# Designing a minibinder against a Legionella RNA 2',3'-cyclic phosphodiesterase

This site on the Legionella RNA 2',3'-cyclic phosphodiesterase posed a problem of mixed chemistry. Arginines, lysine and histidines lay among phenylalanines and prolines, so a binder had to accommodate charge, hydrogen bonding and nonpolar surface together. All structures and effects described here are model predictions, and none was tested by experiment.

Target sequence: MMQTIRSFFAIMLAPAVQVDMSTRLSTIKHAVPAPNIRWVKIEHLHITLQFLNILKSECVPQLIKNIQKTLKNTPSFQLEIGALEWFPTPSHPKILSFTVEPLSILNDLSASIGHELTAMNIPIENRPFRAHMTLGRLAPHHHLPDTVDLSQIKLPPIPSITINELFFIESKPQAEGSNYSPLARFRLRV

Starting binder, 66 residues: MDFEEVFKDLEYQVKYGLQGDDLWETLEDTLVEVVKSGEIDSEYIYLFKKLAEEQGIDFDFYYKNQ

Predicted structure:
Amino acid sequence: MMQTIRSFFAIMLAPAVQVDMSTRLSTIKHAVPAPNIRWVKIEHLHITLQFLNILKSECVPQLIKNIQKTLKNTPSFQLEIGALEWFPTPSHPKILSFTVEPLSILNDLSASIGHELTAMNIPIENRPFRAHMTLGRLAPHHHLPDTVDLSQIKLPPIPSITINELFFIESKPQAEGSNYSPLARFRLRV
Amino acid sequence: MDFEEVFKDLEYQVKYGLQGDDLWETLEDTLVEVVKSGEIDSEYIYLFKKLAEEQGIDFDFYYKNQ
């Protein structure tokens, strides 16, 4: 039987950044109704660049080689984490997220990986890429409390983050959220 | 549970809203809740199954393992 995996290419936060972010996440959790949101674990915070809902396990070694070659001269950059927002829109909210910058670099990374996936005949999302960092997901059929105003949540400024590597992650479903297992790391040019 | 409302919301998210792992996690969470309700009629079983499988999710795994 052919095995398939669920996987994604992402920017992950280094442990030191996770420690710094955990205080901010705690503030957010206290300010937003907790029973209605399934919060992402601090060690799972990420920006998805490409998502592969079904990938044949036999394709993984060649995909890693192809992505390594494509990213070999891609420079490191500074990531800016911005404001809280309801995603995809405030009128149809499903997740609470941070905005992220620079969009031009994030879009280019997503597109470069997408090009390699398409060249391997691996299906990709066709709608425009919208970079973001998910913090939590609303419960199904949830109605937001009318009193939640994200602009009232005050956080210390988040320092820019050096991004010098990308990850290829396998995601396995579990009762309390997905388990993430690294398949590869891709060093960006310093 | 208002299955029509839930289904229409997921349909919107698939077409215009969520993508990637956020869409997948939202679909999975919703399927678990829908199946757990124990009240889904056959019309909505078909509709949720079709939507889930278009996104690469095995609806029968969740439905049969209730």
């Amino acid at each position: 039987m052919m095995q398939t995996i669920r996987s994604f290419f992402a920017i992950m936060l280094a442990p030191a950044v996770q420690v710094d972010m955990s205080t901010r996440l705690s503030t957010i959790k206290h300010a937003v109704p907790a029973p209605n949101i399934r919060w992402v674990k601090i060690e799972h915070l990420h920006i998805t660049l490409q998502f592969l809902n079904i990938l044949k396990s036999e394709c993984v070694p060649q995909l890693i080689k192809n992505i390594q070659k494509t990213l070999k001269n891609t420079p490191s950059f500074q990531l800016e984490i911005g404001a809280l927002e309801w995603f995809p829109t405030p009128s149809h909210p499903k997740i609470l997220s941070f905005t992220v910058e620079p969009l031009s670099i994030l879009n280019d990374l997503s597109a470069s990986i997408g090009h390699e996936l398409t060249a391997m005949n691996i299906p990709i999302e066709n709608r425009p890429f919208r970079a973001h960092m998910t913090l939590g997901r609303l419960a199904p059929h949830h109605h937001l409390p009318d009193t939640v105003d994200l602009s009232q949540i005050k956080l210390p400024p988040i320092p820019s983050i050096t991004i010098n590597e990308l990850f290829f992650i396998e995601s396995k479903p579990q009762a309390e959220g997905s388990n993430y297992s690294p398949l590869a790391r891709f060093r960006l040019r310093v | 549970m208002d299955f029509e409302e839930v289904f229409k919301d997921l349909e919107y998210q698939v077409k215009y809203g969520l993508q990637g792992d956020d869409l997948w996690e939202t679909l999975e969470d919703t399927l678990v809740e829908v199946v757990k309700s124990g009240e889904i009629d056959s019309e909505y079983i078909y509709l949720f199954k079709k939507l889930a499988e278009e996104q690469g999710i095995d609806f029968d795994f969740y439905y049969k393992n209730q």

Each variant was built on the working design, the best so far, and compared with it. Substituted positions always belong to the binder.

## G to H at position 17, G to I at position 20

The variant with H17 and I20 was predicted to bind worse. Both glycines had only grazed the target, whereas H17 made a backbone hydrogen bond to target R127 and I20 rested against target F51. The pose shifted, however, and binder L18 left target P88 and K94. The added bulk may have displaced the intervening loop.

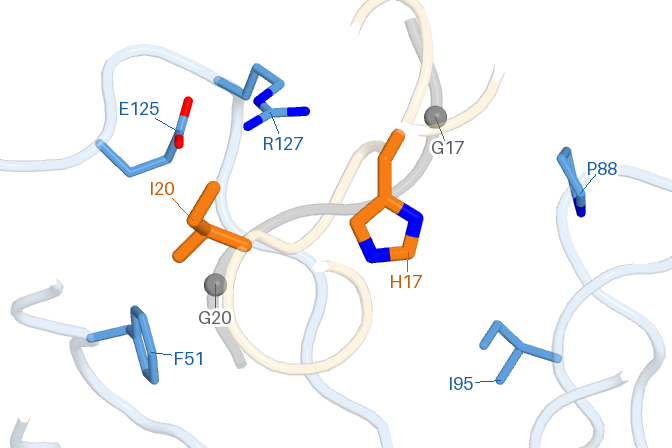
G to H at position 17 and G to I at position 20 near target F51, P88 and R127, with old side chains gray, new ones orange and target residues blue. The close-ups each come from a single predicted structure, whose polar contacts are dashed; some don't hold up in repeat predictions, and the text doesn't count them.

## Q to H at position 13

According to the prediction, the H13 variant bound about as well as the working design. Histidine kept glutamine's contacts with target P88 and K94 but lost the backbone hydrogen bond to R127. The starting design stayed in place.

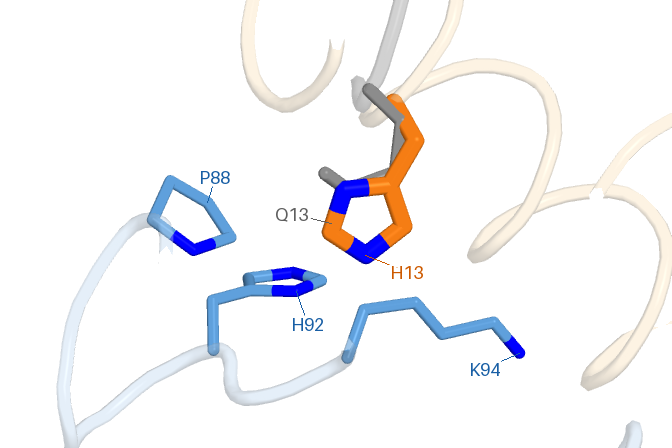
Q to H at position 13, with target P88, H92 and K94.

## Q to A at position 19, E to P at position 28, D to H at position 29

The binder bearing these substitutions was expected to engage the target less tightly. A19 gave up glutamine's packing against target E125 and R127 and its hydrogen bond to the P128 backbone. H29 still touched target R38, without aspartate's salt bridge. P28 made no lasting contact and may have strained helix 2. Any of these could have contributed.

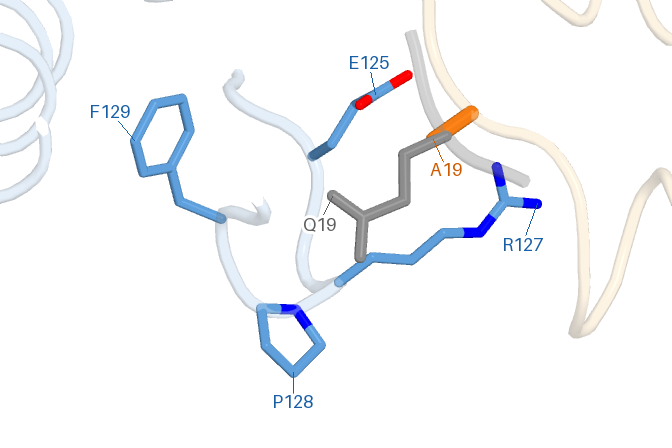
Q to A at position 19, with target E125, R127 and P128.

## W to D at position 24

The computed binding outcome for D24 was a gain. Aspartate retained tryptophan's contacts with target R6 and F51 and added a salt bridge to R6, which binder E28 now also paired with. A carboxylate apparently suited this arginine better than a large ring did. This became the working design.

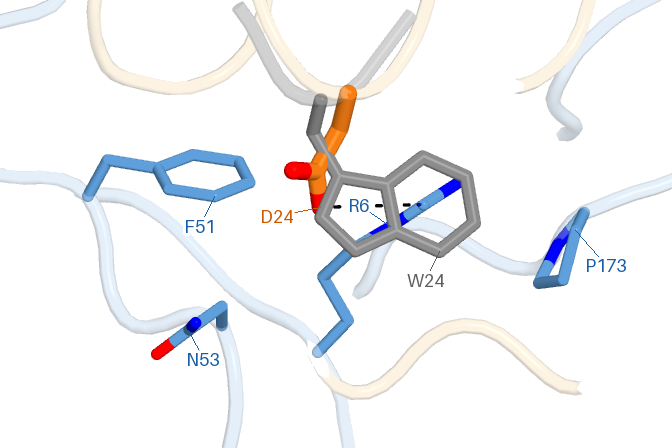
W to D at position 24, with target R6, F51 and N53.

## E to D at position 33

The D33 variant probably bound about equally, by the model's estimate. The shorter acid stayed against target P140 and formed a salt bridge with R38, while binder E5 lost target H141. The substitution was not kept.

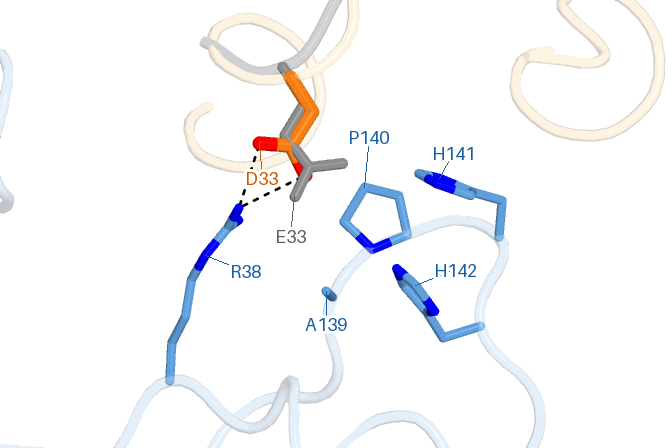
E to D at position 33, with target R38 and P140.

## T to V at position 26

The prediction put the V26 variant level with the working design. Valine leaned on target R137, which threonine had only brushed, but that extra nonpolar contact seemed to count for little.

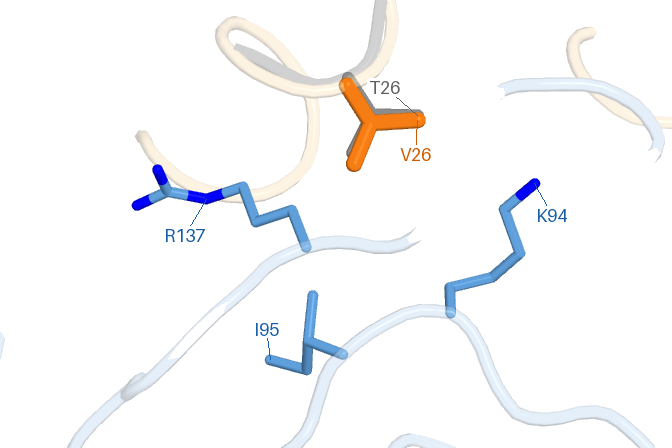
T to V at position 26, with target K94, I95 and R137.

## D to N at position 22, E to A at position 25, E to I at position 28

The binder bearing these substitutions was modelled to hold the target about as tightly. N22 kept the hydrogen bonds to target H132 and T134 and replaced the R137 salt bridge with a hydrogen bond. A25 lost the bond to target S178, and I28 traded the R6 salt bridge for contact with G177. New hydrogen bonds from binder G17 and Q19 to target R127 may have compensated.

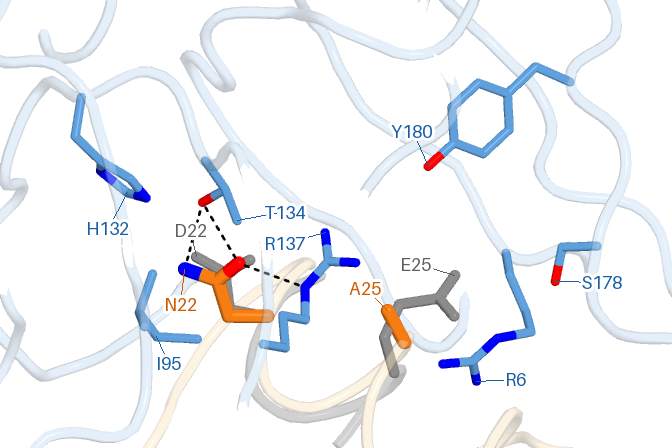
D to N at position 22 and E to A at position 25, with target H132, T134, R137 and S178.

## E to T at position 5, Q to Y at position 19

For T5 with Y19, the predicted binding outcome was a loss. Threonine lacked glutamate's contact with target H141, and binder K15 lost its backbone hydrogen bond to target R127. Tyrosine reproduced glutamine's contacts with target E125, R127 and P128, so the contacts did not clearly identify a cause.

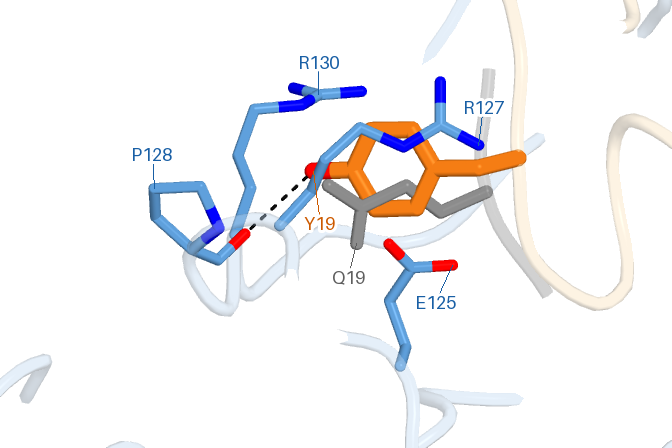
Q to Y at position 19, with target E125, R127 and P128.

## D to P at position 21

The P21 variant was expected to bind about equally. Proline exchanged aspartate's hydrogen bonds to target H46 and T48 for packing against F8 and T48, still touching F51. Binder E25 gained polar links to target R137 and Y180. The exchange looked even, and the working design kept D21.

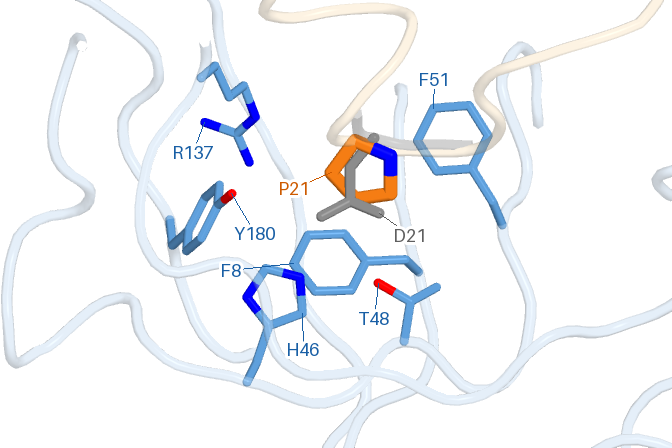
D to P at position 21, with target F8, H46, T48 and F51.

## E to D at position 5

According to the prediction, the D5 variant bound much like the working design. The shorter acid lost target H141, and binder K15 lost its bond to target R127. Both losses had also accompanied T5 with Y19, so they alone probably did not explain that decline.

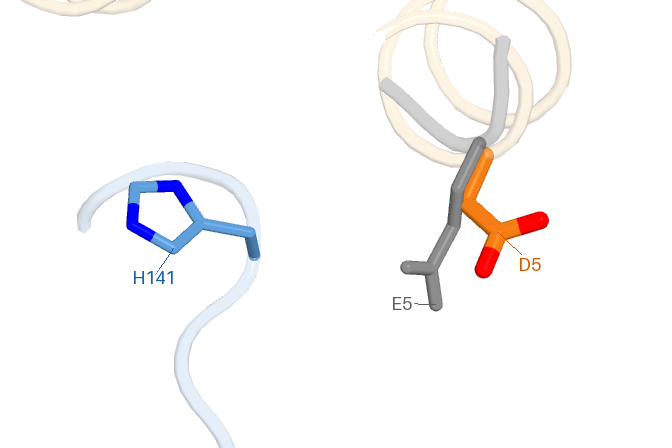
E to D at position 5, with target H141.

## T to V at position 30

The binder bearing V30 was computed to engage the target about as tightly. Valine sat against target P140 just as the similarly sized threonine had, suggesting that the hydroxyl mattered little.

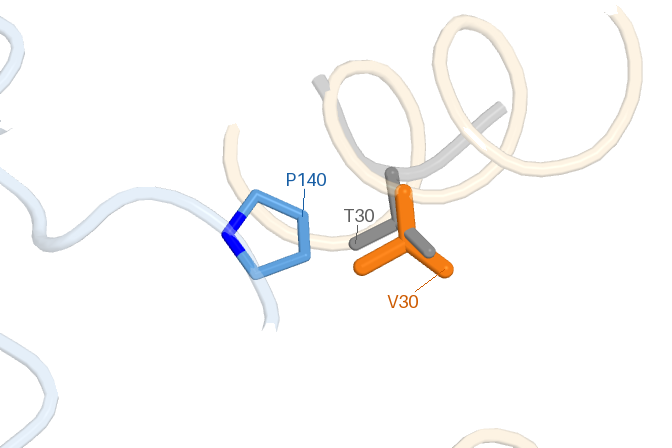
T to V at position 30, with target P140.

## E to D at position 25

The predicted binding outcome for D25 was a wash. Aspartate gained a salt bridge with target R137, as did binder D29, but lost glutamate's hydrogen bond to target S178. Binder contacts with target H141 and T134 also slipped, perhaps cancelling the benefit.

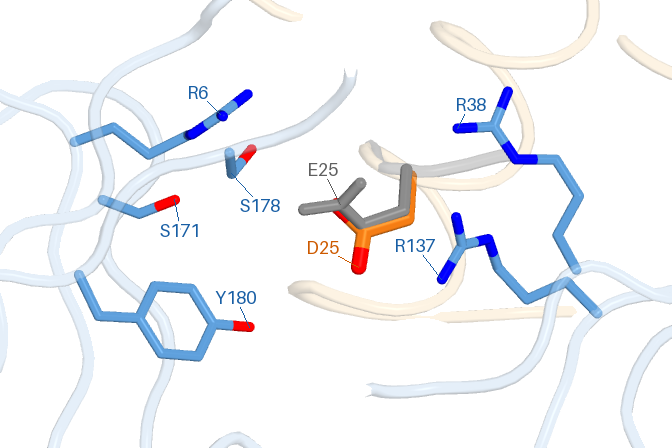
E to D at position 25, with target R137 and S178.

## D to Q at position 9

The Q9 variant probably bound about equally, as modelled. Glutamine gave up a hydrogen bond to target H92 and a salt bridge with K94, settling against P140. Binder L10 and T26 also reached that proline, which may have offset the loss.

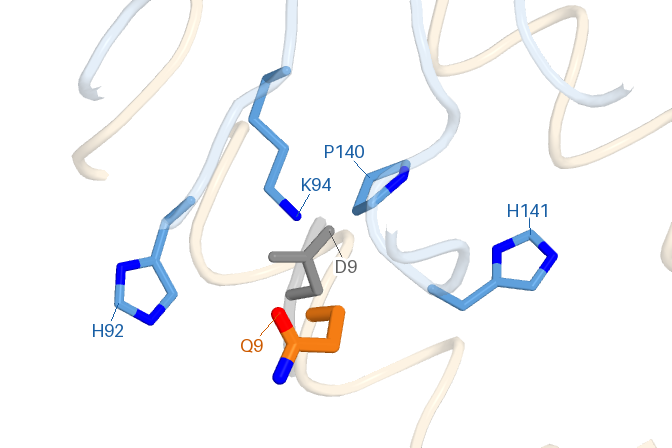
D to Q at position 9, with target H92, K94 and P140.

## Y to W at position 12, G to N at position 56

According to the prediction, the variant with W12 and N56 bound better. Tyrosine had only skimmed target H92, whereas the larger tryptophan lay against P88. Glycine had scarcely reached target I54, whereas asparagine contacted N53 and I54 and hydrogen-bonded to N53. Either could have supplied the gain, and both entered the working design.

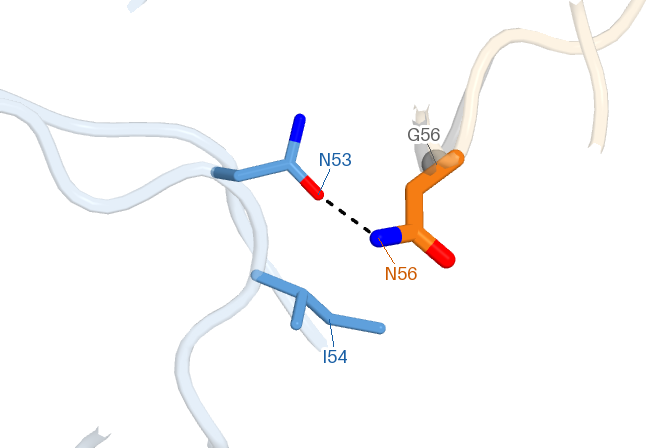
G to N at position 56, with target N53 and I54.

## L to K at position 18

The binder bearing K18 was predicted to engage the target less tightly. Lysine still touched target K94 and I95 but lost leucine's contact with F87 and the backbone hydrogen bond to R127. A positive charge probably suited this largely nonpolar patch poorly, especially beside target K94.

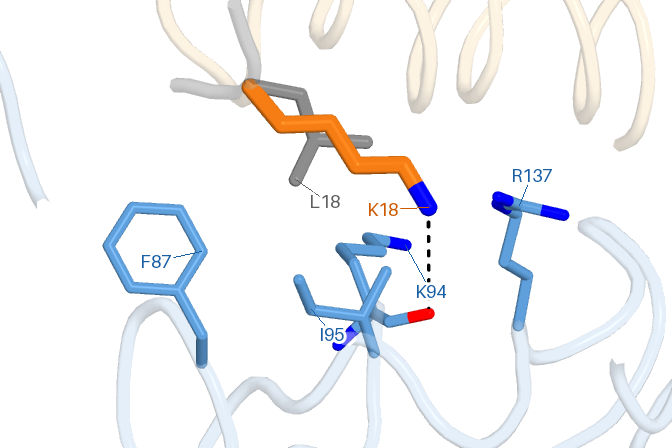
L to K at position 18, with target F87, K94 and I95.

## M to R at position 1, L to F at position 18, Q to T at position 19

For these substitutions, the computed binding outcome was roughly unchanged. F18 preserved leucine's contacts and added target P88, consistent with a nonpolar preference there. R1 lost methionine's contact with target H141, and T19 largely withdrew from target E125 and R127. Opposing effects could have been hidden, and none of the substitutions was kept.

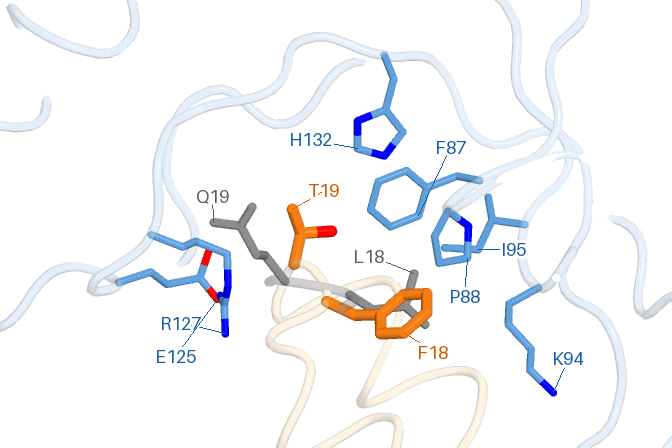
L to F at position 18 and Q to T at position 19, with target F87, P88, E125 and R127.

## Q to H at position 13, D to P at position 21, E to D at position 33

The variant with H13, P21 and D33 was predicted to bind better and became the working design. H13 extended glutamine's contact with target K94 to P88 and H92, and binder W12 also reached H92. P21 again traded hydrogen bonds for packing against target F8, T48 and F51. D33 kept glutamate's contacts with target R38 and P140. Each substitution had been neutral alone on an earlier design, so small benefits may have added up or depended on W12 and N56.

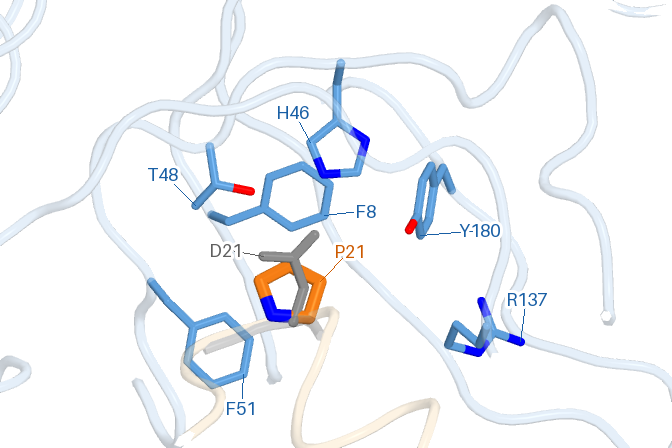
D to P at position 21, with target F8, H46, T48 and F51.

## What the predictions favored

The best design carried W12, H13, P21, D24, D33 and N56. It was predicted to bind far better than the start, with a confidently modelled interface.

Final binder: MDFEEVFKDLEWHVKYGLQGPDLDETLEDTLVDVVKSGEIDSEYIYLFKKLAEEQNIDFDFYYKNQ

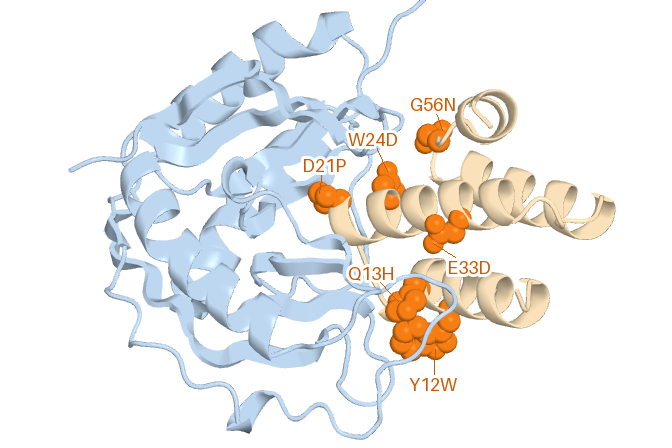
The final complex, with the target pale blue, the binder pale orange and side chains that differ from the start as orange spheres.

The predictions favored an acidic helix 2 facing the target's arginines. Binder D24 at target R6 had the clearest support. Binder E25, E28, D29 and D33 also formed salt bridges, although extra ones did not reliably help. Binder position 22 reached target H132 and T134 with either aspartate or asparagine.

Binder position 18 called for a hydrophobic side chain against target F87 and I95. Favored only in combination were rings at binder positions 12 and 13 by target P88 and H92, proline at 21 by target F8 and F51, and asparagine at 56 by target N53.

The predictions argued against lysine at binder position 18 and against enlarging both glycines at 17 and 20. Glutamine remained the cautious choice at 19, and proline was suspect at 28, though neither position was tested alone.